Client: The target is a Fic/DOC family protein from Moraxella catarrhalis.

Target sequence: MADYSEVRKILATSAQSQDEAIEKDRLERTITSIRTQRLAQNPIVGKYDFEHLSKIHKYLFEGLYDHAGELRPETEYWRKQSSDNTMLTEFAKASDCITIIKETSNFIIDNNYLKDLDRENFLYEFAVSYAEFNYAHPFLEGNGRATRILSQQLAQEAGYAFDSQKIDKAE

Starting nanobody, numbered sequentially like the target: QVQLQESGGGLVQPGGSLRLSCAASGFTFSTYRMRWYRQAPGEEREFVAFIYRFKSITNYADSVKGRFTISRDNGKNTLYLQMNSLKPEDTAVYFCVATDIFDRPSWGQGTQVTVSS

Predicted complex (target, then binder):
């Protein structure tokens, strides 16, 4: 396996200029794209709980983020209202993240990993589960990518293709 | 289509209590995140309380913590706000707000709460 030790050192340091920030972003995107492809070929097995999501996040961001796989600090929360008032976005408190993810995992398990649903009901319950993981927002960074990988694995296990365009239509 | 009907507002003395209800229809209530907002005359709407679809997960504005309790009954498609130890500064129109899984809010018409000295 290629050792990216010098790349990891560069990515682990704070960017001191705009050129450094652009280079670090490019390297991060390249590495995470490769790791995402590897996860698609060799999924991390789990129960769609925080342990599972944390392992995905750690694999995806190890050597890129110091906090890879770690729950964000309690003091980090987000509440946004769009300027046109069409959106009210809020992420869970850190103290609630594991509970939300555990309850979502229990729902998935209790419904046989969404395998026995027709397409319309699958798309609805999949969208609800995706929104639950997104609301939990358990990491400082990289929540979107980790959530997409976990959700793709859920769809594949249920026998459906995961596509960002189709997810928009499932809404 | 989302329909929200608040009730239970009224006039109350300081230190009193009121219980607001919000009857919901036209959507799958159990999958929606629910909120109470309030608006005093001449002011912007302000957040009061939040309840997730799992009713054990709640959040409150600092000004109401310990006095107000948000709850939901998914079997009755109803959101509640129990307001205790009411103060004149709690005087406002209270709105029920339902947010779908895409963070799009739907607002009720509001119910007036007046706390008179």
């Amino acid at each position: 396996m290629a050792d990216y030790s010098e790349v990891r050192k560069i990515l682990a340091t704070s960017a001191q200029s705009q050129d450094e920030a652009i280079e670090k972003d490019r390297l991060e995107r390249t590495i995470t794209s490769i790791r995402t492809q590897r996860l698609a070929q060799n999924p991390i097995v789990g129960k769609y709980d925080f342990e599972h999501l944390s392992k995905i996040h750690k694999y995806l961001f190890e050597g890129l983020y110091d906090h890879a796989g770690e729950l964000r600090p309690e003091t980090e929360y987000w509440r946004k209202q769009s300027s046109d008032n069409t959106m009210l976005t809020e992420f869970a408190k850190a103290s609630d993240c594991i509970t939300i993810i555990k309850e979502t995992s229990n729902f998935i398990i209790d419904n046989n990993y969404l395998k026995d649903l027709d397409r319309e009901n699958f798309l609805y319950e999949f969208a609800v589960s995706y929104a639950e993981f997104n609301y939990a927002h358990p990491f400082l960074e990289g929540n979107g990518r980790a959530t997409r990988i976990l959700s793709q694995q859920l769809a594949q296990e249920a026998g459906y293709a995961f596509d960002s365009q189709k997810i928009d239509k499932a809404e | 289509q989302v329909q929200l009907q608040e009730s239970g507002g009224g006039l109350v003395q300081p230190g009193g209590s009121l219980r607001l209800s919000c009857a919901a229809s036209g959507f799958t209530f159990s999958t929606y995140r629910m909120r109470w907002y309030r608006q005093a005359p001449g002011e912007e709407r302000e957040f009061v309380a939040f309840i997730y679809r799992f009713k054990s997960i709640t959040n409150y504005a600092d000004s109401v913590k310990g006095r107000f309790t948000i709850s939901r009954d998914n079997g009755k498609n109803t959101l509640y706000l129990q307001m205790n130890s009411l103060k004149p500064e709690d005087t406002a129109v209270y709105f029920c707000v339902a947010t779908d899984i895409f963070d799009r809010p739907s607002w009720g018409q509001g119910t007036q709460v007046t706390v008179s000295s």

Consultant: The structures here are computed rather than measured, so every effect on binding is a prediction.

Client: What is the binding consequence of I to F at position 57?

Consultant: Decline, as predicted. The binder's I57, in CDR2, rests against the target's D96 and I100. With the larger, stiffer phenylalanine, the mutant has no reliable bound structure. The ring may be hard to accommodate in this parent, but there are no new contacts to confirm that.

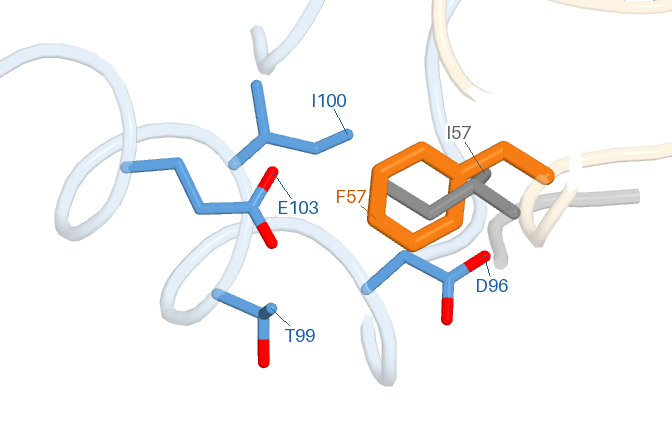
I to F at position 57 near the target's D96, T99, I100 and E103, with the old side chain gray, the new one orange and target residues blue. Throughout, dashed lines are the polar contacts of just the one model drawn; the text counts only contacts that most of the models share.

Client: With R to S at position 33, does the binder hold on any differently?

Consultant: Yes, it is predicted to lose hold. Its R33, in CDR1, lies against the target's Y135. Serine is probably too short to cover that ring, and the mutant cannot be placed with confidence.

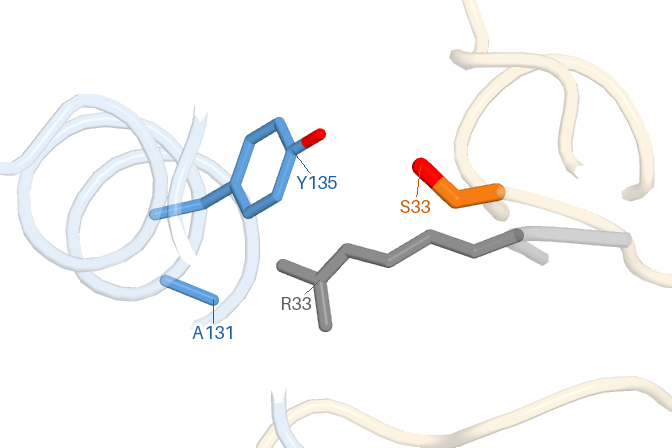
R to S at position 33, beside the target's A131 and Y135.

Client: Is T to V at position 28, with T to L at position 31, beneficial, detrimental or neutral?

Consultant: Detrimental, by prediction. Both are in CDR1. T28 only grazes the target's Y124, while T31 sits against it and hydrogen bonds to it. Leucine has no hydroxyl to offer, which may explain why the binding arrangement becomes uncertain, though the two mutations cannot be separated.

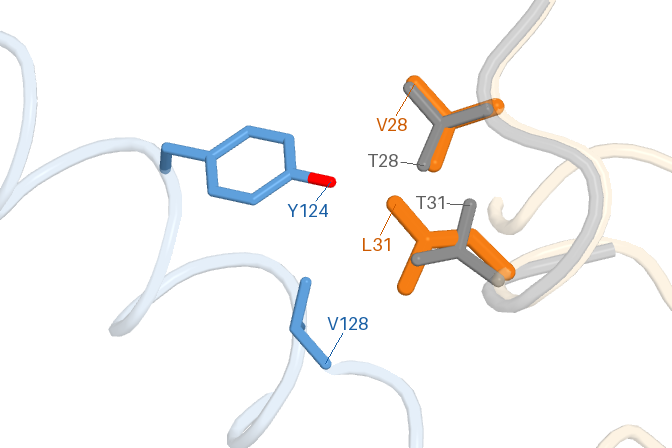
T to V at position 28 and T to L at position 31, with the target's Y124 and V128.

Client: What verdict describes T to N at position 99 plus F to V at position 102?

Consultant: Decline is the prediction. These CDR3 residues are peripheral: the binder's T99 brushes the target's L88, and F102 skims M87 and E171. Such light contacts do not explain why the mutant lacks a dependable placement.

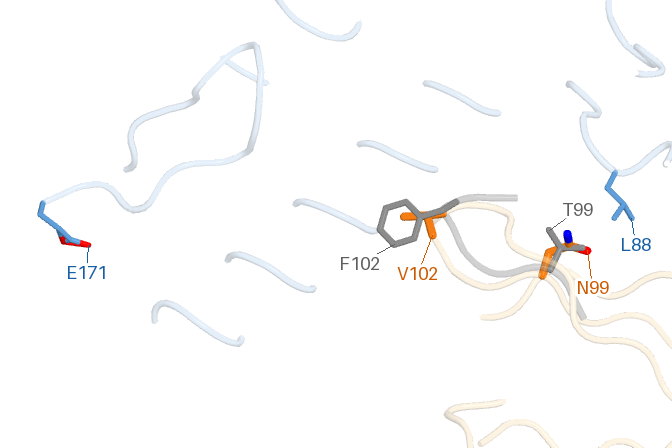
T to N at position 99 and F to V at position 102, near the target's L88 and E171.

Client: Does D to N at position 103 change the binder's hold?

Consultant: Not really; predicted binding is about the same, so the parent stays. This CDR3 residue hydrogen bonds to the target's L88 backbone to backbone, and asparagine preserves that. Contact with the target's T89 goes, while the binder's I101 gains the target's V128. The negative charge seems dispensable here.

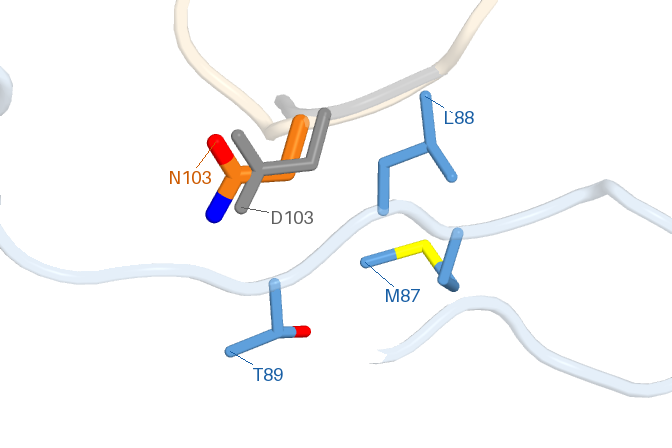
D to N at position 103, alongside the target's M87, L88 and T89.

Client: Which label fits F to Q at position 50 with R to E at position 104?

Consultant: Detrimental, in the model. F50, in CDR2, leans on the target's Y135, and R104, in CDR3, lightly touches its T86 and M87. No convincing complex emerges for the mutant. Losing the aromatic contact is a plausible cause, but the charge reversal could also contribute.

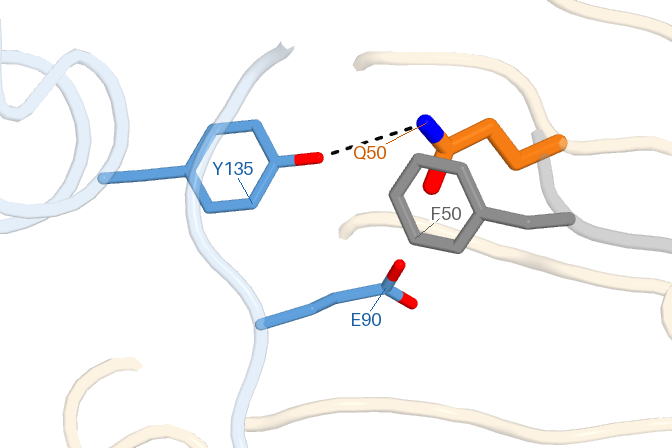
F to Q at position 50, with the target's E90 and Y135.

Client: Give me a verdict on P to L at position 105.

Consultant: Improvement, as predicted. The CDR3 proline contacts the target's T86, M87 and L88. Leucine keeps those, reaches Q81 and forms a backbone hydrogen bond with T86. Unlike proline, it has a backbone NH to donate, which probably helps the chains pair. The binder's framework Y37 also gains packing and a hydrogen bond with the target's Q81, and its N59 bonds to the target's K93. This becomes the parent.

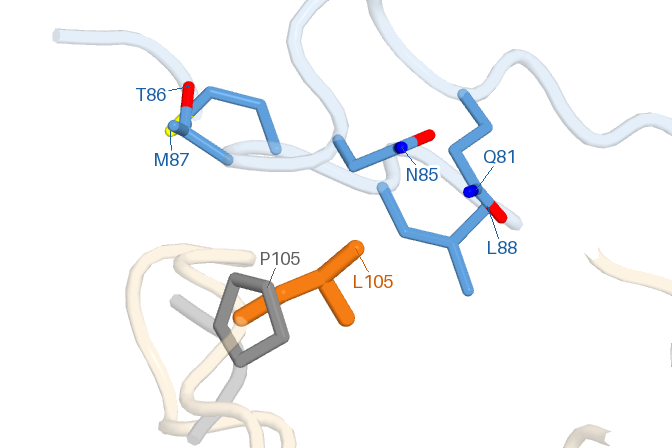
P to L at position 105, among the target's Q81, N85, T86, M87 and L88.

Client: If we swap in R to D at position 33 and F to L at position 102, is the hold different?

Consultant: Yes, it is predicted to be far weaker, with no trustworthy bound structure. The parent's R33 covers the target's Y135, while F102 has only glancing contact with M87 and E171. Aspartate is short and negative, likely a poor match for this acidic surface. That fits the serine result, though leucine may share responsibility.

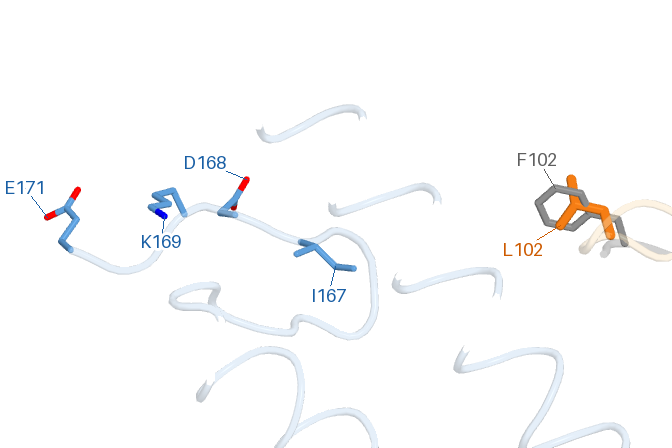
F to L at position 102, near the target's I167, D168, K169 and E171.

Client: How would you label R to H at position 35 together with Y to L at position 52?

Consultant: Beneficial, by prediction. R35, in CDR1, forms a salt bridge with the target's E90 but sits near its positive R79. Histidine keeps the contact with the target's L88 and hydrogen bonds to E90, perhaps easing that repulsion. In CDR2, leucine retains tyrosine's contacts with the target's I100 and Y135 but gives up E132, hydrogen bond included.

Elsewhere, the binder's T31, Y37 and F47 gain the target's V128, R79 and Y77, respectively. Its R33 leaves Y135, N59 loses its bond to K93, and D103 leaves T89. Neither mutation can be credited alone, and both carry into the new parent.

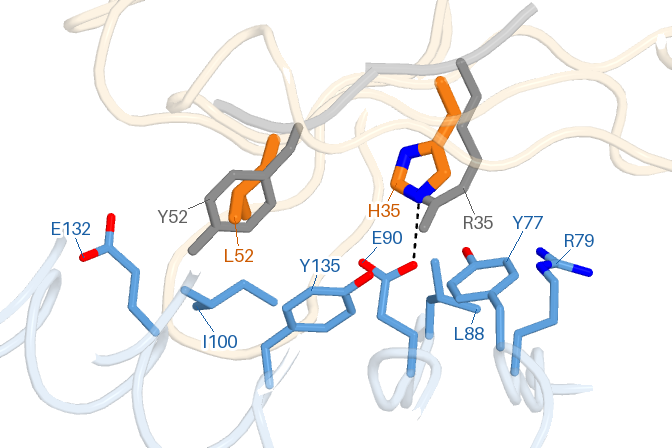
R to H at position 35 and Y to L at position 52, with the target's Y77, R79, L88, E90, I100, E132 and Y135.

Client: What follows from R to A at position 33 and L to Y at position 105?

Consultant: Decline, and the predicted drop is large. In this parent, R33 makes a salt bridge with the target's E90, which alanine cannot do. Tyrosine may also be too bulky where L105 nestles against the target's Q81, T86, M87 and L88. The mutant's placement is too uncertain to say which matters more.

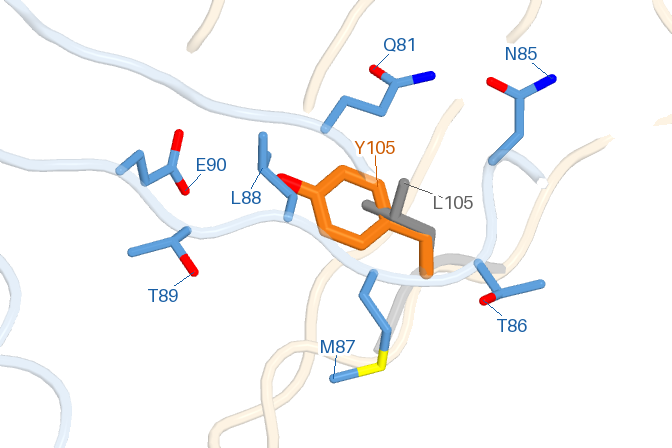
L to Y at position 105, overlaid on the parent's pose, with the target's Q81, N85 and T86 through E90.

Client: Does the binder grip differently with F to L at position 54?

Consultant: Yes, its predicted grip weakens. This CDR2 ring spans the target's E103, T104 and E132, whereas leucine reaches only E103. The binder's R53 picks up the target's V128, but that apparently does not replace the ring's broad coverage.

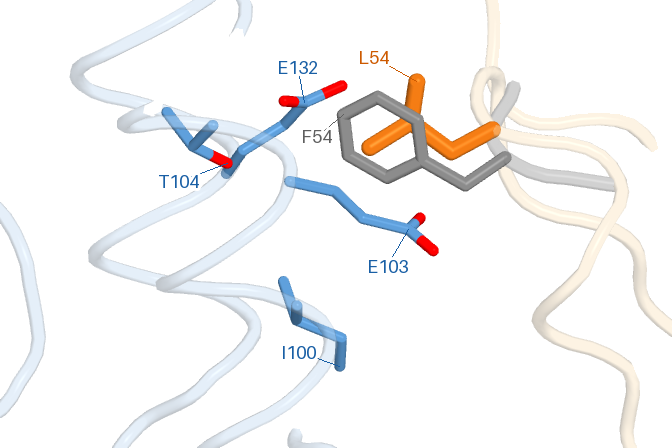
F to L at position 54, facing the target's I100, E103, T104 and E132.

Client: Beneficial, detrimental or neutral: I to F at position 57, on the current parent?

Consultant: Beneficial, the model predicts. Isoleucine touches the target's D96, T99 and I100, and phenylalanine extends that patch to E103. The same mutation hurt the starting design, so context matters. Perhaps the smaller leucine at binder position 52, which also contacts I100, makes room, though positions 35 and 105 have changed too. This mutant is now the parent.

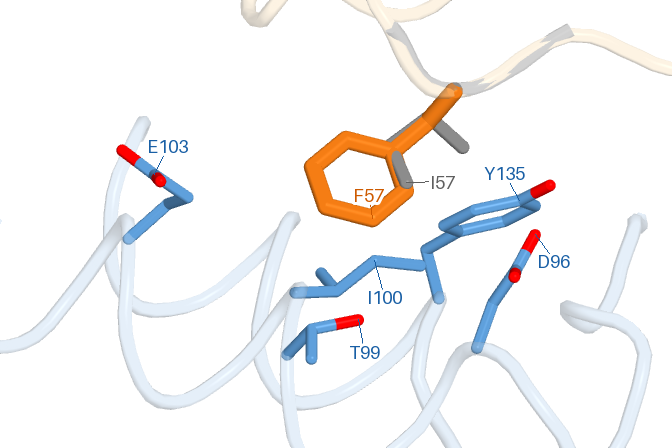
I to F at position 57, with the target's D96, T99, I100, E103 and Y135.

Client: What is your verdict on the effect of F to K at position 102?

Consultant: None, or nearly none, in predicted binding. The binder's F102 now lies against the target's D168 and E171, and lysine keeps only E171. A positive charge near acidic residues might offset the lost contact, although no salt bridge appears. The parent is unchanged.

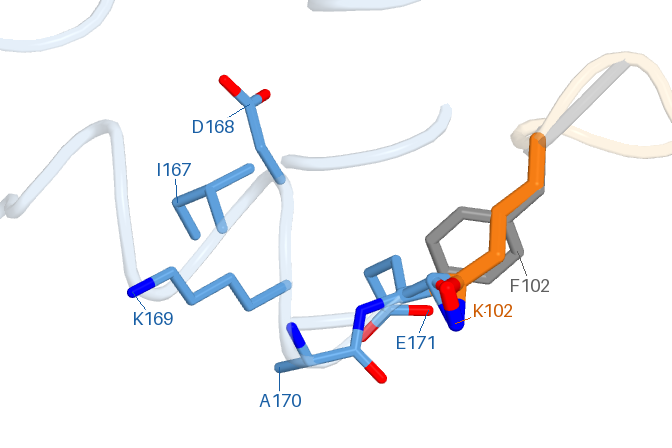
F to K at position 102, beside the target's I167 through E171.

Client: Would R to N at position 53 and F to M at position 102 alter the hold?

Consultant: Yes, the predicted hold is much weaker. R53, in CDR2, touches the target's F107 and forms a salt bridge with E132; asparagine merely touches E132. Methionine trades the ring's packing on the target's D168 and E171 for faint contact with M87, I167 and D168. The binder's S30 takes over T31's hydrogen bond to the target's Y124, its R33 gains packing with E90, and its I101 loses V128. Since position 102 tolerates lysine, I suspect the lost salt bridge, but it is not tested alone.

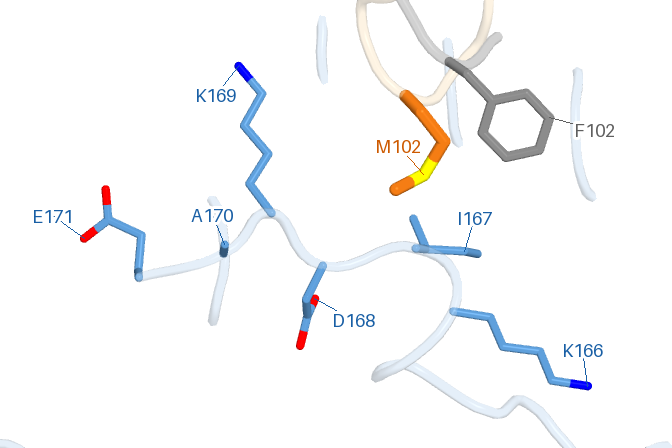
F to M at position 102, with the target's K166 through E171.

Client: Choose a label for T to G at position 31 with F to T at position 54.

Consultant: Detrimental, strongly so in the prediction. Glycine hydrogen bonds to the target's Y124 through its backbone but loses threonine's packing against Y124 and V128. At position 54, a hydrogen bond to the target's E103 replaces the ring's coverage of E103, T104 and E132. The binder's R53 gains V128 and a salt bridge to E125, and its R33 presses closer against E90. These gains seemingly cannot repay the lost surface.

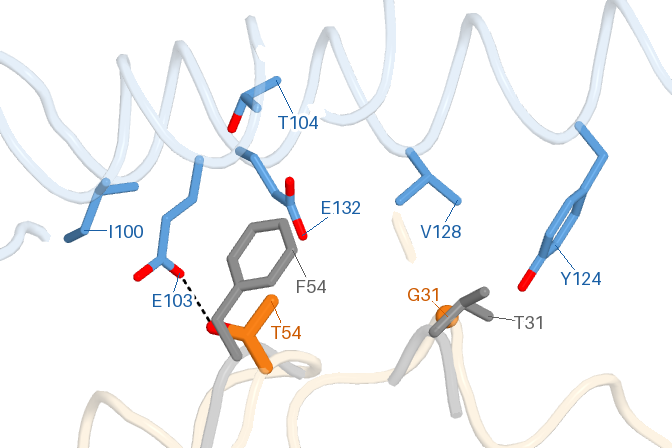
T to G at position 31 and F to T at position 54, with the target's I100, E103, T104, Y124, V128 and E132.

Client: Sum up F to I at position 57 and R to F at position 104.

Consultant: Decline, a steep one as modelled. Isoleucine gives up the target's E103, undoing the earlier gain, while position 104 touches the target's M87 either way. The binder's Y37 loses its hydrogen bond to R79 and its packing with Q81, and F47 leaves Y77. Its R53 gains the target's V128 and S56 bonds to E103, apparently without compensating. The reversal probably explains part of the drop, leaving position 104's share unclear.

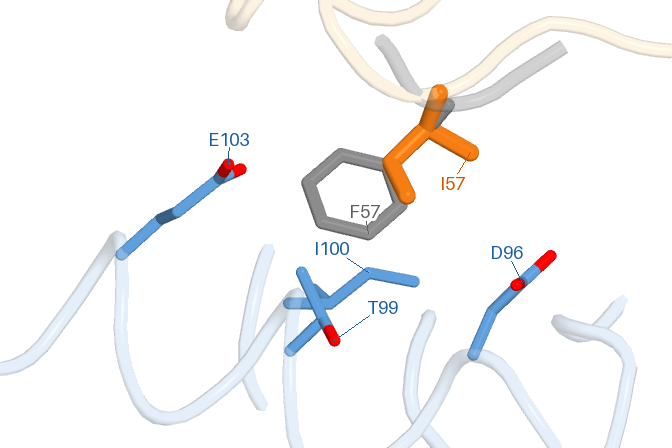
F to I at position 57, against the target's D96, T99, I100 and E103.

Client: With F to H at position 57 and D to W at position 103, does it hold differently?

Consultant: Yes, it is expected to lose hold. Histidine keeps the target's T99 and I100 and hydrogen bonds to E103, but loses D96. Tryptophan preserves the backbone bond to the target's L88 and adds T89, while the binder's R53 gains V128 and a salt bridge to E125. The contacts do not clearly explain the decline; a more polar ring may suit position 57 less well.

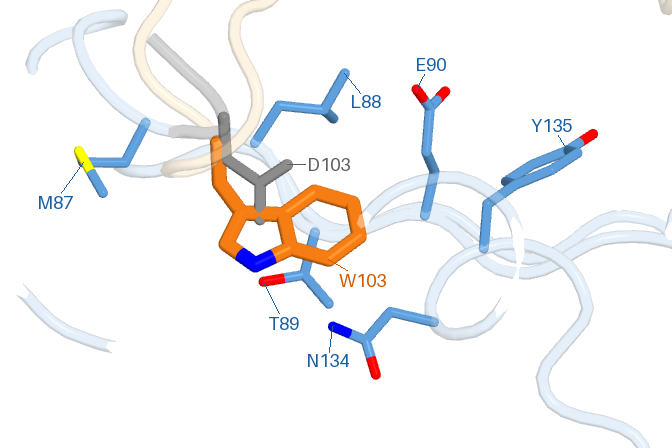
D to W at position 103, with the target's M87 through E90, N134 and Y135.

Client: Which design is best overall?

Consultant: The one with R to H at position 35, Y to L at position 52, I to F at position 57 and P to L at position 105. Its predicted binding is far better than the start's, and its interface is modelled with confidence.

Final sequence: QVQLQESGGGLVQPGGSLRLSCAASGFTFSTYRMHWYRQAPGEEREFVAFILRFKSFTNYADSVKGRFTISRDNGKNTLYLQMNSLKPEDTAVYFCVATDIFDRLSWGQGTQVTVSS

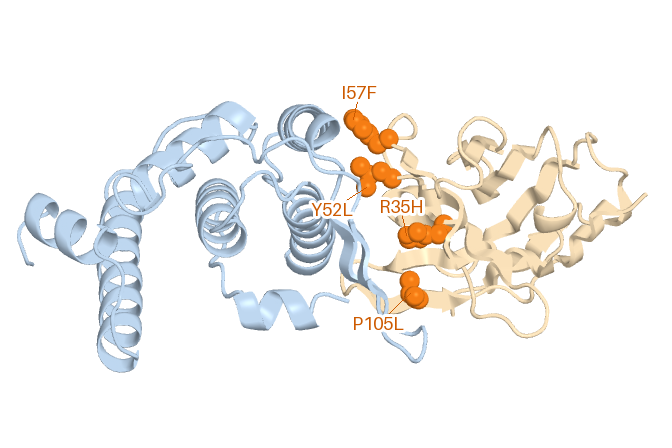
The final complex, with the target pale blue, the binder pale orange and the changed side chains as orange spheres.

Client: What does this target want from a binder?

Consultant: The predictions favor broad hydrophobic coverage of its helices: phenylalanine at binder position 54 over E103, T104 and E132, and L52 and F57 around I100. The ring at 57 helps only with the other three mutations present, among the backgrounds tried. The binder's F50 covers the target's Y77, E90 and Y135, and its I101 covers A127, V128 and A131.

They also favor backbone pairing with the target's T86 and L88, through leucine at binder position 105 and the main chain at 103. For polar contacts, keep R33 and H35 facing the target's E90, R53 facing E132, T31 facing Y124, and framework Y37 facing R79 and Q81.

Avoid shortening R33, shrinking F54 or restoring proline at 105, and be wary of removing R53's charge or enlarging L105. Lysine at 102 and asparagine at 103 appear tolerated, but offer no predicted gain.